The binder covers a surface made of a few strands, several loops and one face of a helix on an aspartyl protease from Pedobacter. It is a nanobody, and both chains are numbered sequentially, not by an antibody scheme. All structures and outcomes here are computed predictions, not laboratory measurements.

Target: MRPISIPLILISLQDDGFHLLVEIVVFGQKLFAVVDTGASRSVFDKTFVKEHLKELEHSEETQATTLFSTSSTLQAIIPTIKIGSLVLKDYETVALDLETVNQAYENLGHPPIIGILGSDLLLKYQAVINYKKMKLYLYR

Starting binder: QLQLVESGGGLVQAGGSMRLSCAASGSISGYPVGWHRQAPGKQRELVAAILVDATNYDDSVKGRFTISRDNTKNTVYLQMNSLKVEDTAVYYCARSESPLGPVGYWGQGTQVTVSS

Computed backbone of the complex, before any changes:
């Protein structure tokens, strides 16, 4: 079966290494997410989710331990996420504050992100990160 | 395994200042690093975090505490000014397990006691 192929964008954090971005479509908008093999869960920006899902924004709040979150997280269902030709419907996710990450990106002239694609999603779709071609491959 | 060792804690009078240091046994470059604290009978809570030059502070410490890092020394600092009795806690240095993931490494903690 041929994989779904998505371009990777490498961004420099200077002394703090590199991050990999992919374009996704959420709420009909083309936005960026970070591919993070070390993150256990995929997450989305709390402010972004709350702005688009007001009726579902506070179904459950919990404290998540990240180095950047000083507020509660919430669980949400995102109607549709597109990653290349992959379509995820009624995607259950955790939303947390990504403001500090996005401030670091802005200071370095990089686009903001609305999410992090973590190991849960990457493992489910048998992801391959191809640094030679700068592509993310996902397998249904 | 990465080890984080805090130092600089102790007893201080309210209104005073104190600087905590956290020495890492390996590289902290490219990773979010920060400080958490745990007061007696309470849950561990975020105090401050830094990635590159972007910082995030708990509202209770904004304007009083400053986090910084020196990647060449693998060291994280917390400058604490205008200390209050409510700042009394064990302070833990922390590093993320991945560039954007959860906390993966904790120090053993250093006690900060603020007396009235």
């Amino acid at each position: 079966m041929r994989p779904i192929s998505i371009p990777l964008i490498l961004i420099s954090l200077q002394d703090d290494g590199f991050h990999l971005l992919v374009e996704i479509v959420v709420f009909g908008q083309k936005l960026f997410a970070v591919v993070d093999t070390g993150a256990s869960r995929s997450v989305f920006d709390k402010t972004f989710v709350k702005e688009h899902l007001k009726e579902l924004e506070h179904s459950e709040e919990t404290q998540a331990t990240t180095l950047f979150s000083t507020s509660s997280t919430l669980q949400a269902i995102i109607p549709t996420i597109k990653i290349g030709s992959l379509v995820l419907k009624d995607y259950e996710t955790v939303a947390l504050d990504l403001e500090t990450v996005n401030q670091a990106y802005e200071n370095l002239g990089h686009p903001p992100i609305i999410g992090i694609l973590g190991s849960d999603l990457l493992l489910k779709y048998q992801a391959v990160i191809n640094y030679k071609k700068m592509k993310l491959y996902l397998y249904r | 395994q990465l080890q984080l060792v805090e130092s600089g804690g102790g007893l201080v009078q309210a209104g005073g200042s104190m600087r905590l240091s956290c020495a890492a046994s390996g590289s902290i470059s490219g990773y979010p690093v920060g400080w958490h604290r745990q007061a007696p009978g309470k849950q561990r809570e975020l105090v401050a975090a830094i990635l590159v030059d972007a910082t995030n502070y708990d509202d209770s410490v904004k304007g009083r505490f400053t986090i910084s890092r020196d990647n060449t020394k693998n060291t994280v600092y917390l400058q604490m000014n205008s200390l209050k009795v409510e700042d009394t806690a064990v302070y833990y240095c922390a590093r993320s397990e991945s560039p954007l993931g959860p906390v993966g490494y904790w120090g053993q903690g250093t006690q900060v006691t603020v007396s009235s």

Each trial alters the parent, meaning the best design so far, and is compared with it.

Problem: How do I50V, D53P and R95N together change affinity for the target?

Solution: They lower predicted affinity sharply. In the parent, Asp53 in CDR2 hydrogen-bonds to target Asn107, while Ile50 and Arg95 only graze target Phe68 and Leu67. Proline cannot supply that bond, but the variant has no reliable pose, and any of the swaps could be responsible.

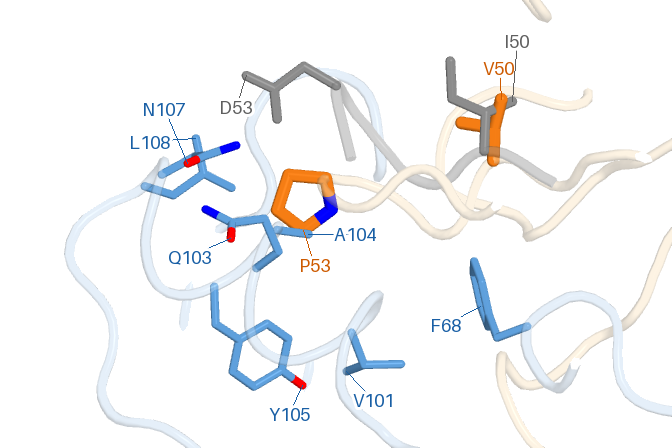
D53P and I50V are overlaid on the parent's pose, with old side chains gray, new ones orange and target residues, including Phe68 and Asn107, blue. In every panel, a dashed line is a polar contact in that particular model; a bond that most other predictions lack is treated as absent in the text.

Problem: Is binding preserved in the Y57L variant?

Solution: Yes, predicted binding is essentially preserved. Neither side chain at this CDR2 position makes lasting contact with the target, and the parent stays.

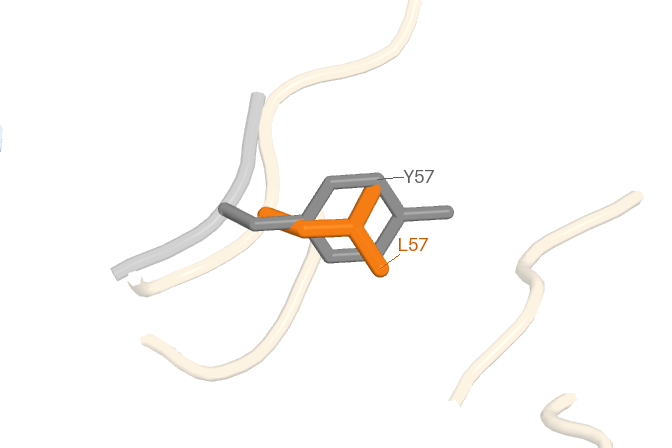
Y57L is shown with no target residue near enough to draw.

Problem: Does L100K favour binding or disfavour it?

Solution: It is predicted to disfavour it strongly. The parent's Leu100, in CDR3, nestles among target His19, Val34, Val101 and Ile116, and its backbone hydrogen-bonds to target Asp36. The lysine variant cannot be placed with confidence, probably because this largely nonpolar pocket suits a charge poorly.

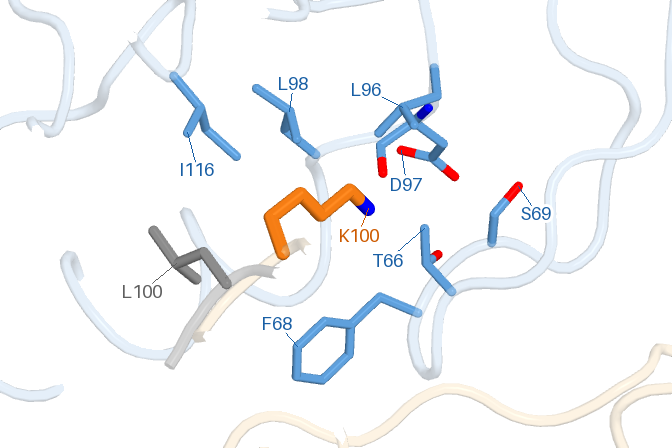
L100K is overlaid on the parent's pose near target Phe68, Leu98 and Ile116.

Problem: True or false: A54L strengthens binding.

Solution: False; modelled binding gets much weaker. Ala54 in CDR2 lies against Gln103 and Ala104 of the target helix. With leucine no dependable pose emerges, which suggests there is little room for a bulkier side chain.

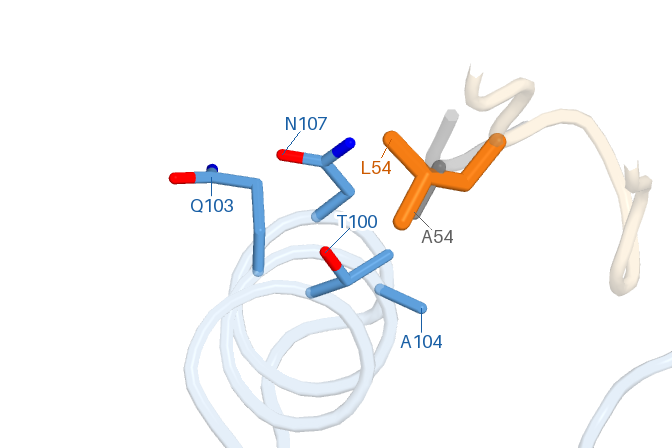
A54L appears beside target Thr100, Gln103, Ala104 and Asn107.

Problem: For V52P, R95Q and S98K together, in which direction does binding move, if any?

Solution: Steeply downward, by prediction. The parent's Val52 touches target Leu108 and makes a backbone hydrogen bond to target Asp16. In CDR3, Ser98 bonds to target Asp36 and Gly38, while Arg95 hardly reaches the target. Proline lacks a backbone NH and lysine may crowd the serine's site, but the variant's pose is uncertain and the effects cannot be separated.

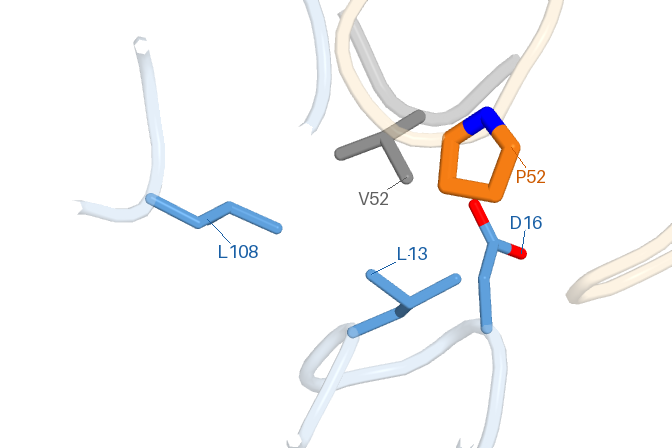
V52P is overlaid on the parent's pose near target Leu13, Asp16 and Leu108.

Problem: How does G30A change affinity?

Solution: It raises predicted affinity, and the variant becomes the parent. Gly30 in CDR1 makes a backbone hydrogen bond to target Asp16; alanine instead makes one to target His19 and rests on Gly17. Binder Val52 also trades target Asp16 for Gln14. The added methyl group may settle the loop against the target's strands.

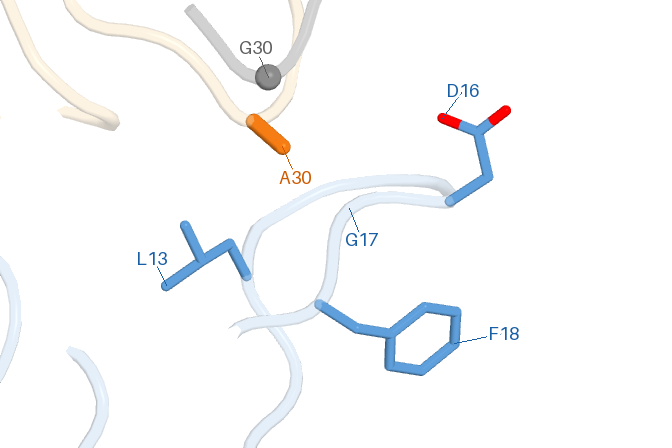
G30A appears with target Leu13, Asp16, Gly17 and Phe18.

Problem: Is binding preserved with E97G?

Solution: It is predicted to be preserved and improved, so the swap is kept. Glu97 in CDR3 only brushes target Gly38, and glycine makes no steady contact. Elsewhere, binder Ala94, Pro99 and Leu100 gain contact with target Leu67, Asp36 and Phe68 respectively, while binder Pro32 and Leu51 leave Phe68. The benefit seems indirect, perhaps from a more flexible loop reseating itself.

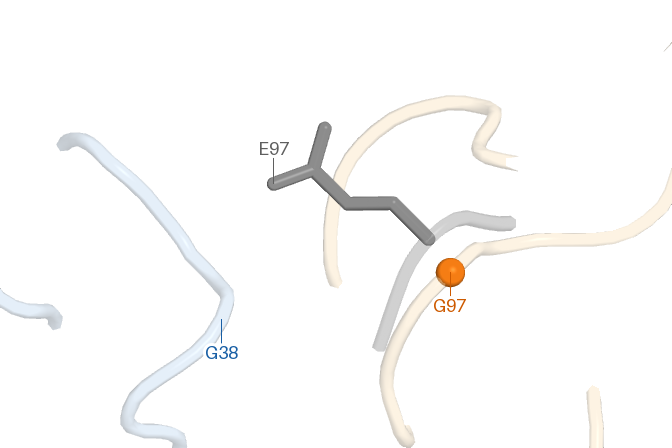
E97G appears near target Gly38.

Problem: Does P102D favour binding or disfavour it?

Solution: Neither, the prediction suggests, and the parent stays. Pro102 in CDR3 skims target Gly38, Ala39 and Thr65, whereas aspartate hydrogen-bonds to target Ser40 and, backbone to backbone, Gly38. Packing lost elsewhere, or the cost of stripping water from a charge, may offset these bonds.

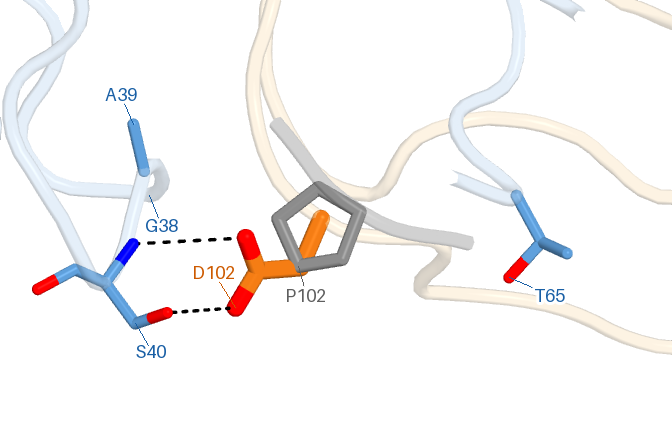
P102D appears with target Gly38, Ala39, Ser40 and Thr65.

Problem: True or false: P102I strengthens binding.

Solution: False; computed binding gets weaker. Like proline, isoleucine makes only glancing contact, here with target Thr65 and Thr66, and binder Leu100 loses target Phe68. It may unsettle CDR3 without the compensating hydrogen bonds that aspartate offers.

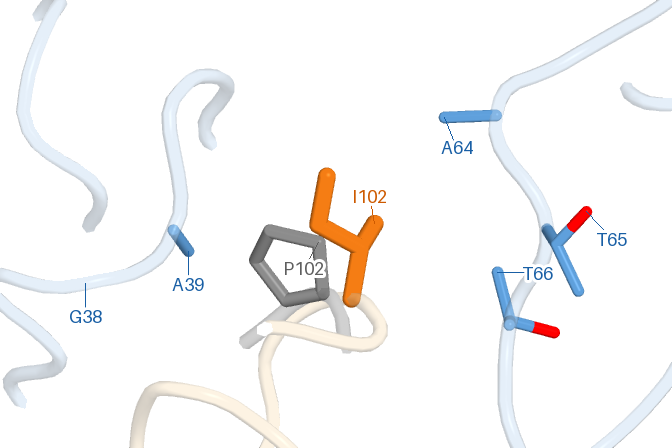
P102I appears near target Gly38, Ala39, Thr65 and Thr66.

Problem: For V33M, what is the direction of any change in binding?

Solution: No clear change is predicted, and the swap is dropped. Either residue at this CDR1 position merely grazes target Leu67. Binder Ser27 and Ser29 gain hydrogen bonds to target Asp16, with no evident benefit.

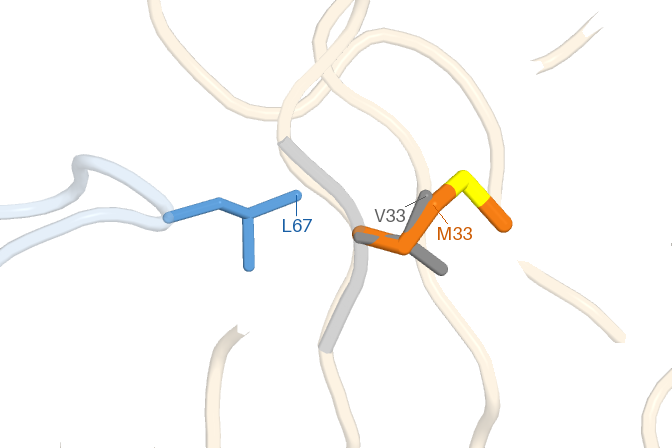
V33M appears beside target Leu67.

Problem: How does S29Y change affinity?

Solution: It is expected to leave it about the same, so the parent stands. Ser29 in CDR1 hydrogen-bonds to target Asp15 and the backbone of Gln14, while tyrosine leans on target Leu13 and Gln14. Packing seems to replace polar bonds at roughly equal value.

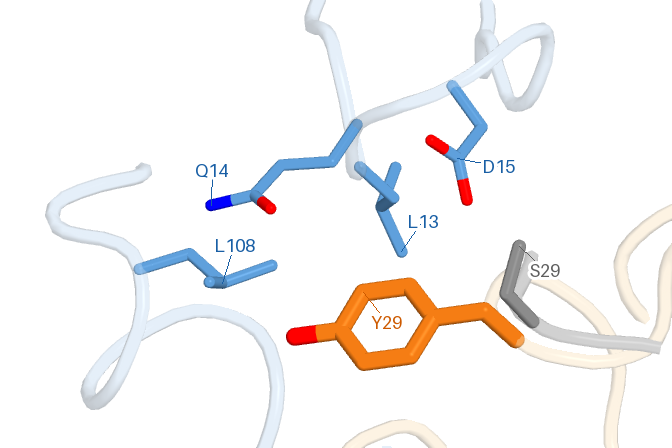
S29Y appears with target Leu13, Gln14, Asp15 and Leu108.

Problem: Is binding preserved in the L100Q variant?

Solution: No, predicted binding is greatly reduced. Of leucine's partners in the target pocket, glutamine keeps only Ile116, and it adds target Leu98. The backbone bonds from binder positions 100 and 101 to target Asp36 also disappear. Glutamine is close to leucine in size, so its polarity is the likely trouble.

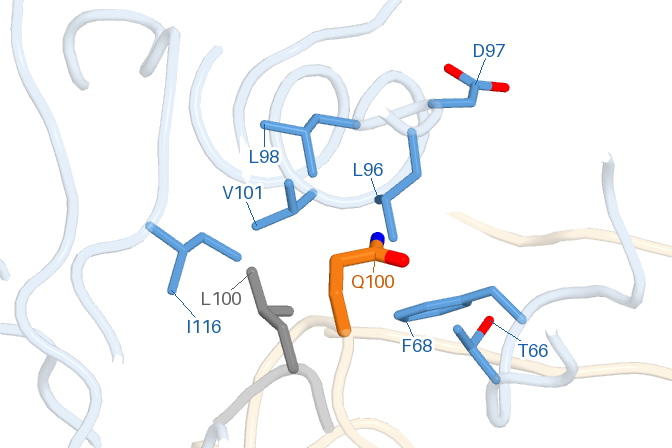
L100Q appears near target Phe68, Leu98, Val101 and Ile116, with the parent overlaid on the variant's pose.

Problem: Do P32L, P102D and V103I together favour binding or disfavour it?

Solution: They are predicted to favour it, and all pass into the parent. In CDR1, Leu32 reaches target Phe68 as well as the Leu67 that proline touches. In CDR3, Ile103 extends valine's contact with Leu67 to target Thr65 and Thr66, and Asp102 again bonds to target Gly38 and Ser40. Since P102D alone changes little, fuller nonpolar packing on this target loop is a plausible cause, though no single swap can take the credit.

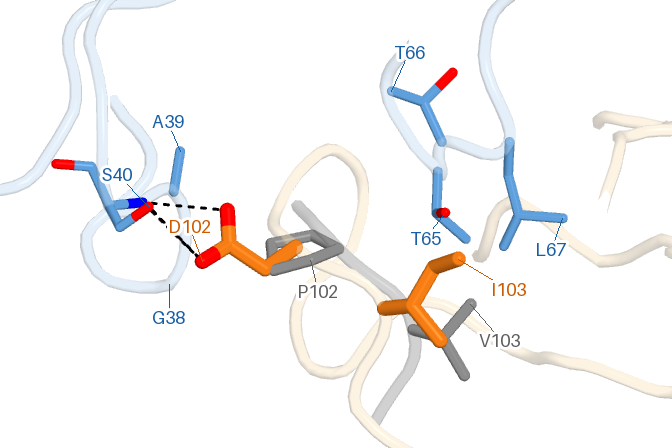
P102D and V103I appear with target Gly38, Ser40, Thr65, Thr66 and Leu67.

Problem: True or false: A54S, D58E and L100G together strengthen binding.

Solution: False; predicted binding gets far weaker. Binder Ser54 keeps alanine's helix contacts and adds a hydrogen bond to the backbone of target Thr100, and Glu58 touches target Thr70 as aspartate does. Binder Gly100 retains the backbone bond to target Asp36 but has no side chain to fill the pocket. That vacancy is the likeliest cause, although this trial does not isolate it.

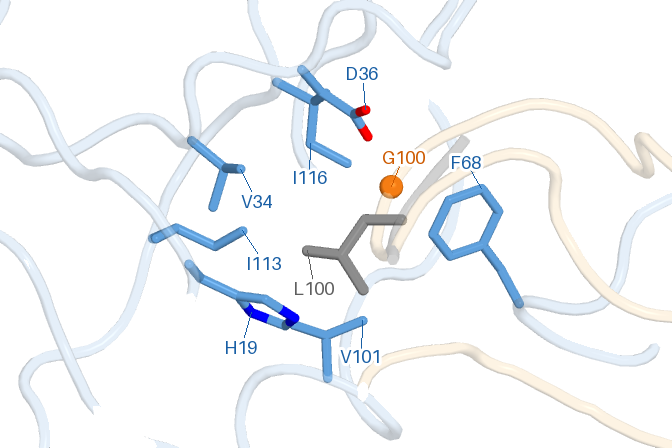
L100G appears among target His19, Val34, Asp36, Phe68, Val101 and Ile116.

Problem: With L32P, V52L and D102P, which way does binding move, if at all?

Solution: Downward: modelled binding deteriorates greatly. Restoring the binder's prolines gives up target Phe68 at position 32 and the bonds to target Gly38 and Ser40 at position 102. Binder His36 and Leu46 also lose target Leu67. Leu52 keeps valine's contacts with target Leu13, Gln14 and Leu108 and adds Ala104. A looser hold on the target loops may explain the drop, but leucine's extra bulk could contribute.

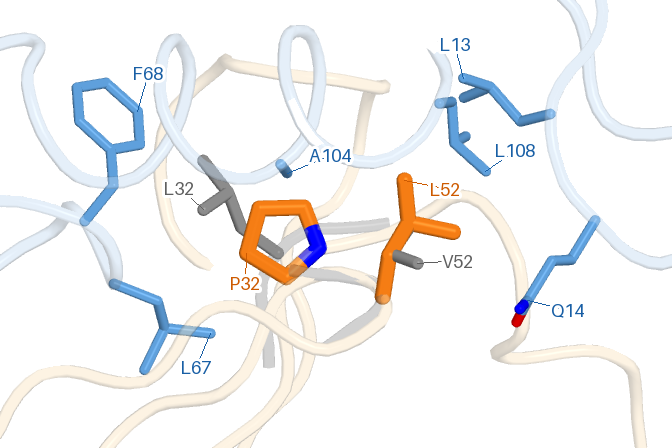
V52L and L32P appear with target Leu13, Gln14, Leu67, Phe68, Ala104 and Leu108.

The best design carries G30A, P32L, E97G, P102D and V103I. It has a confidently modelled interface and is predicted to bind far better than the start.

Final binder: QLQLVESGGGLVQAGGSMRLSCAASGSISAYLVGWHRQAPGKQRELVAAILVDATNYDDSVKGRFTISRDNTKNTVYLQMNSLKVEDTAVYYCARSGSPLGDIGYWGQGTQVTVSS

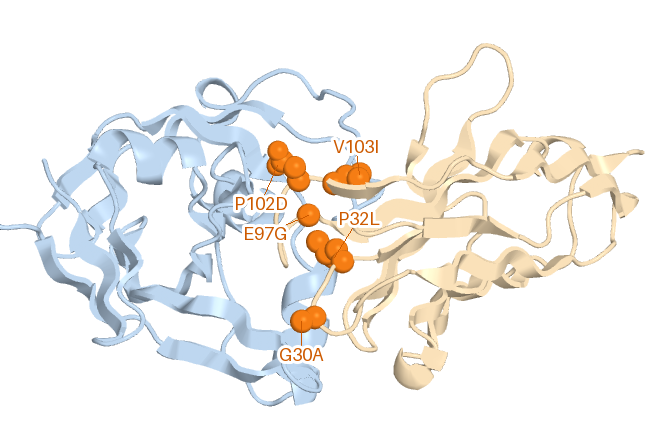
The final complex shows the target in pale blue, the binder in pale orange and the side chains that differ from the start as orange spheres.

The predictions favour, most clearly, leucine at binder position 100, filling the target's nonpolar pocket while its backbone bonds to target Asp36. They also favour nonpolar cover for target Leu67 and its neighbours, supplied by binder Leu32 and Ile103 in combination with Asp102, which bonds to target Gly38 and Ser40. Small residues suit the binder elsewhere: alanine at 30 beside the target strands, glycine at 97, and alanine at 54 against the helix.

They argue against a charged or polar side chain at binder position 100, and probably against glycine there, as well as leucine at 54 and isoleucine at 102. Binder Val52, Asp53 and Ser98 seem worth keeping, though that evidence comes only from combined swaps.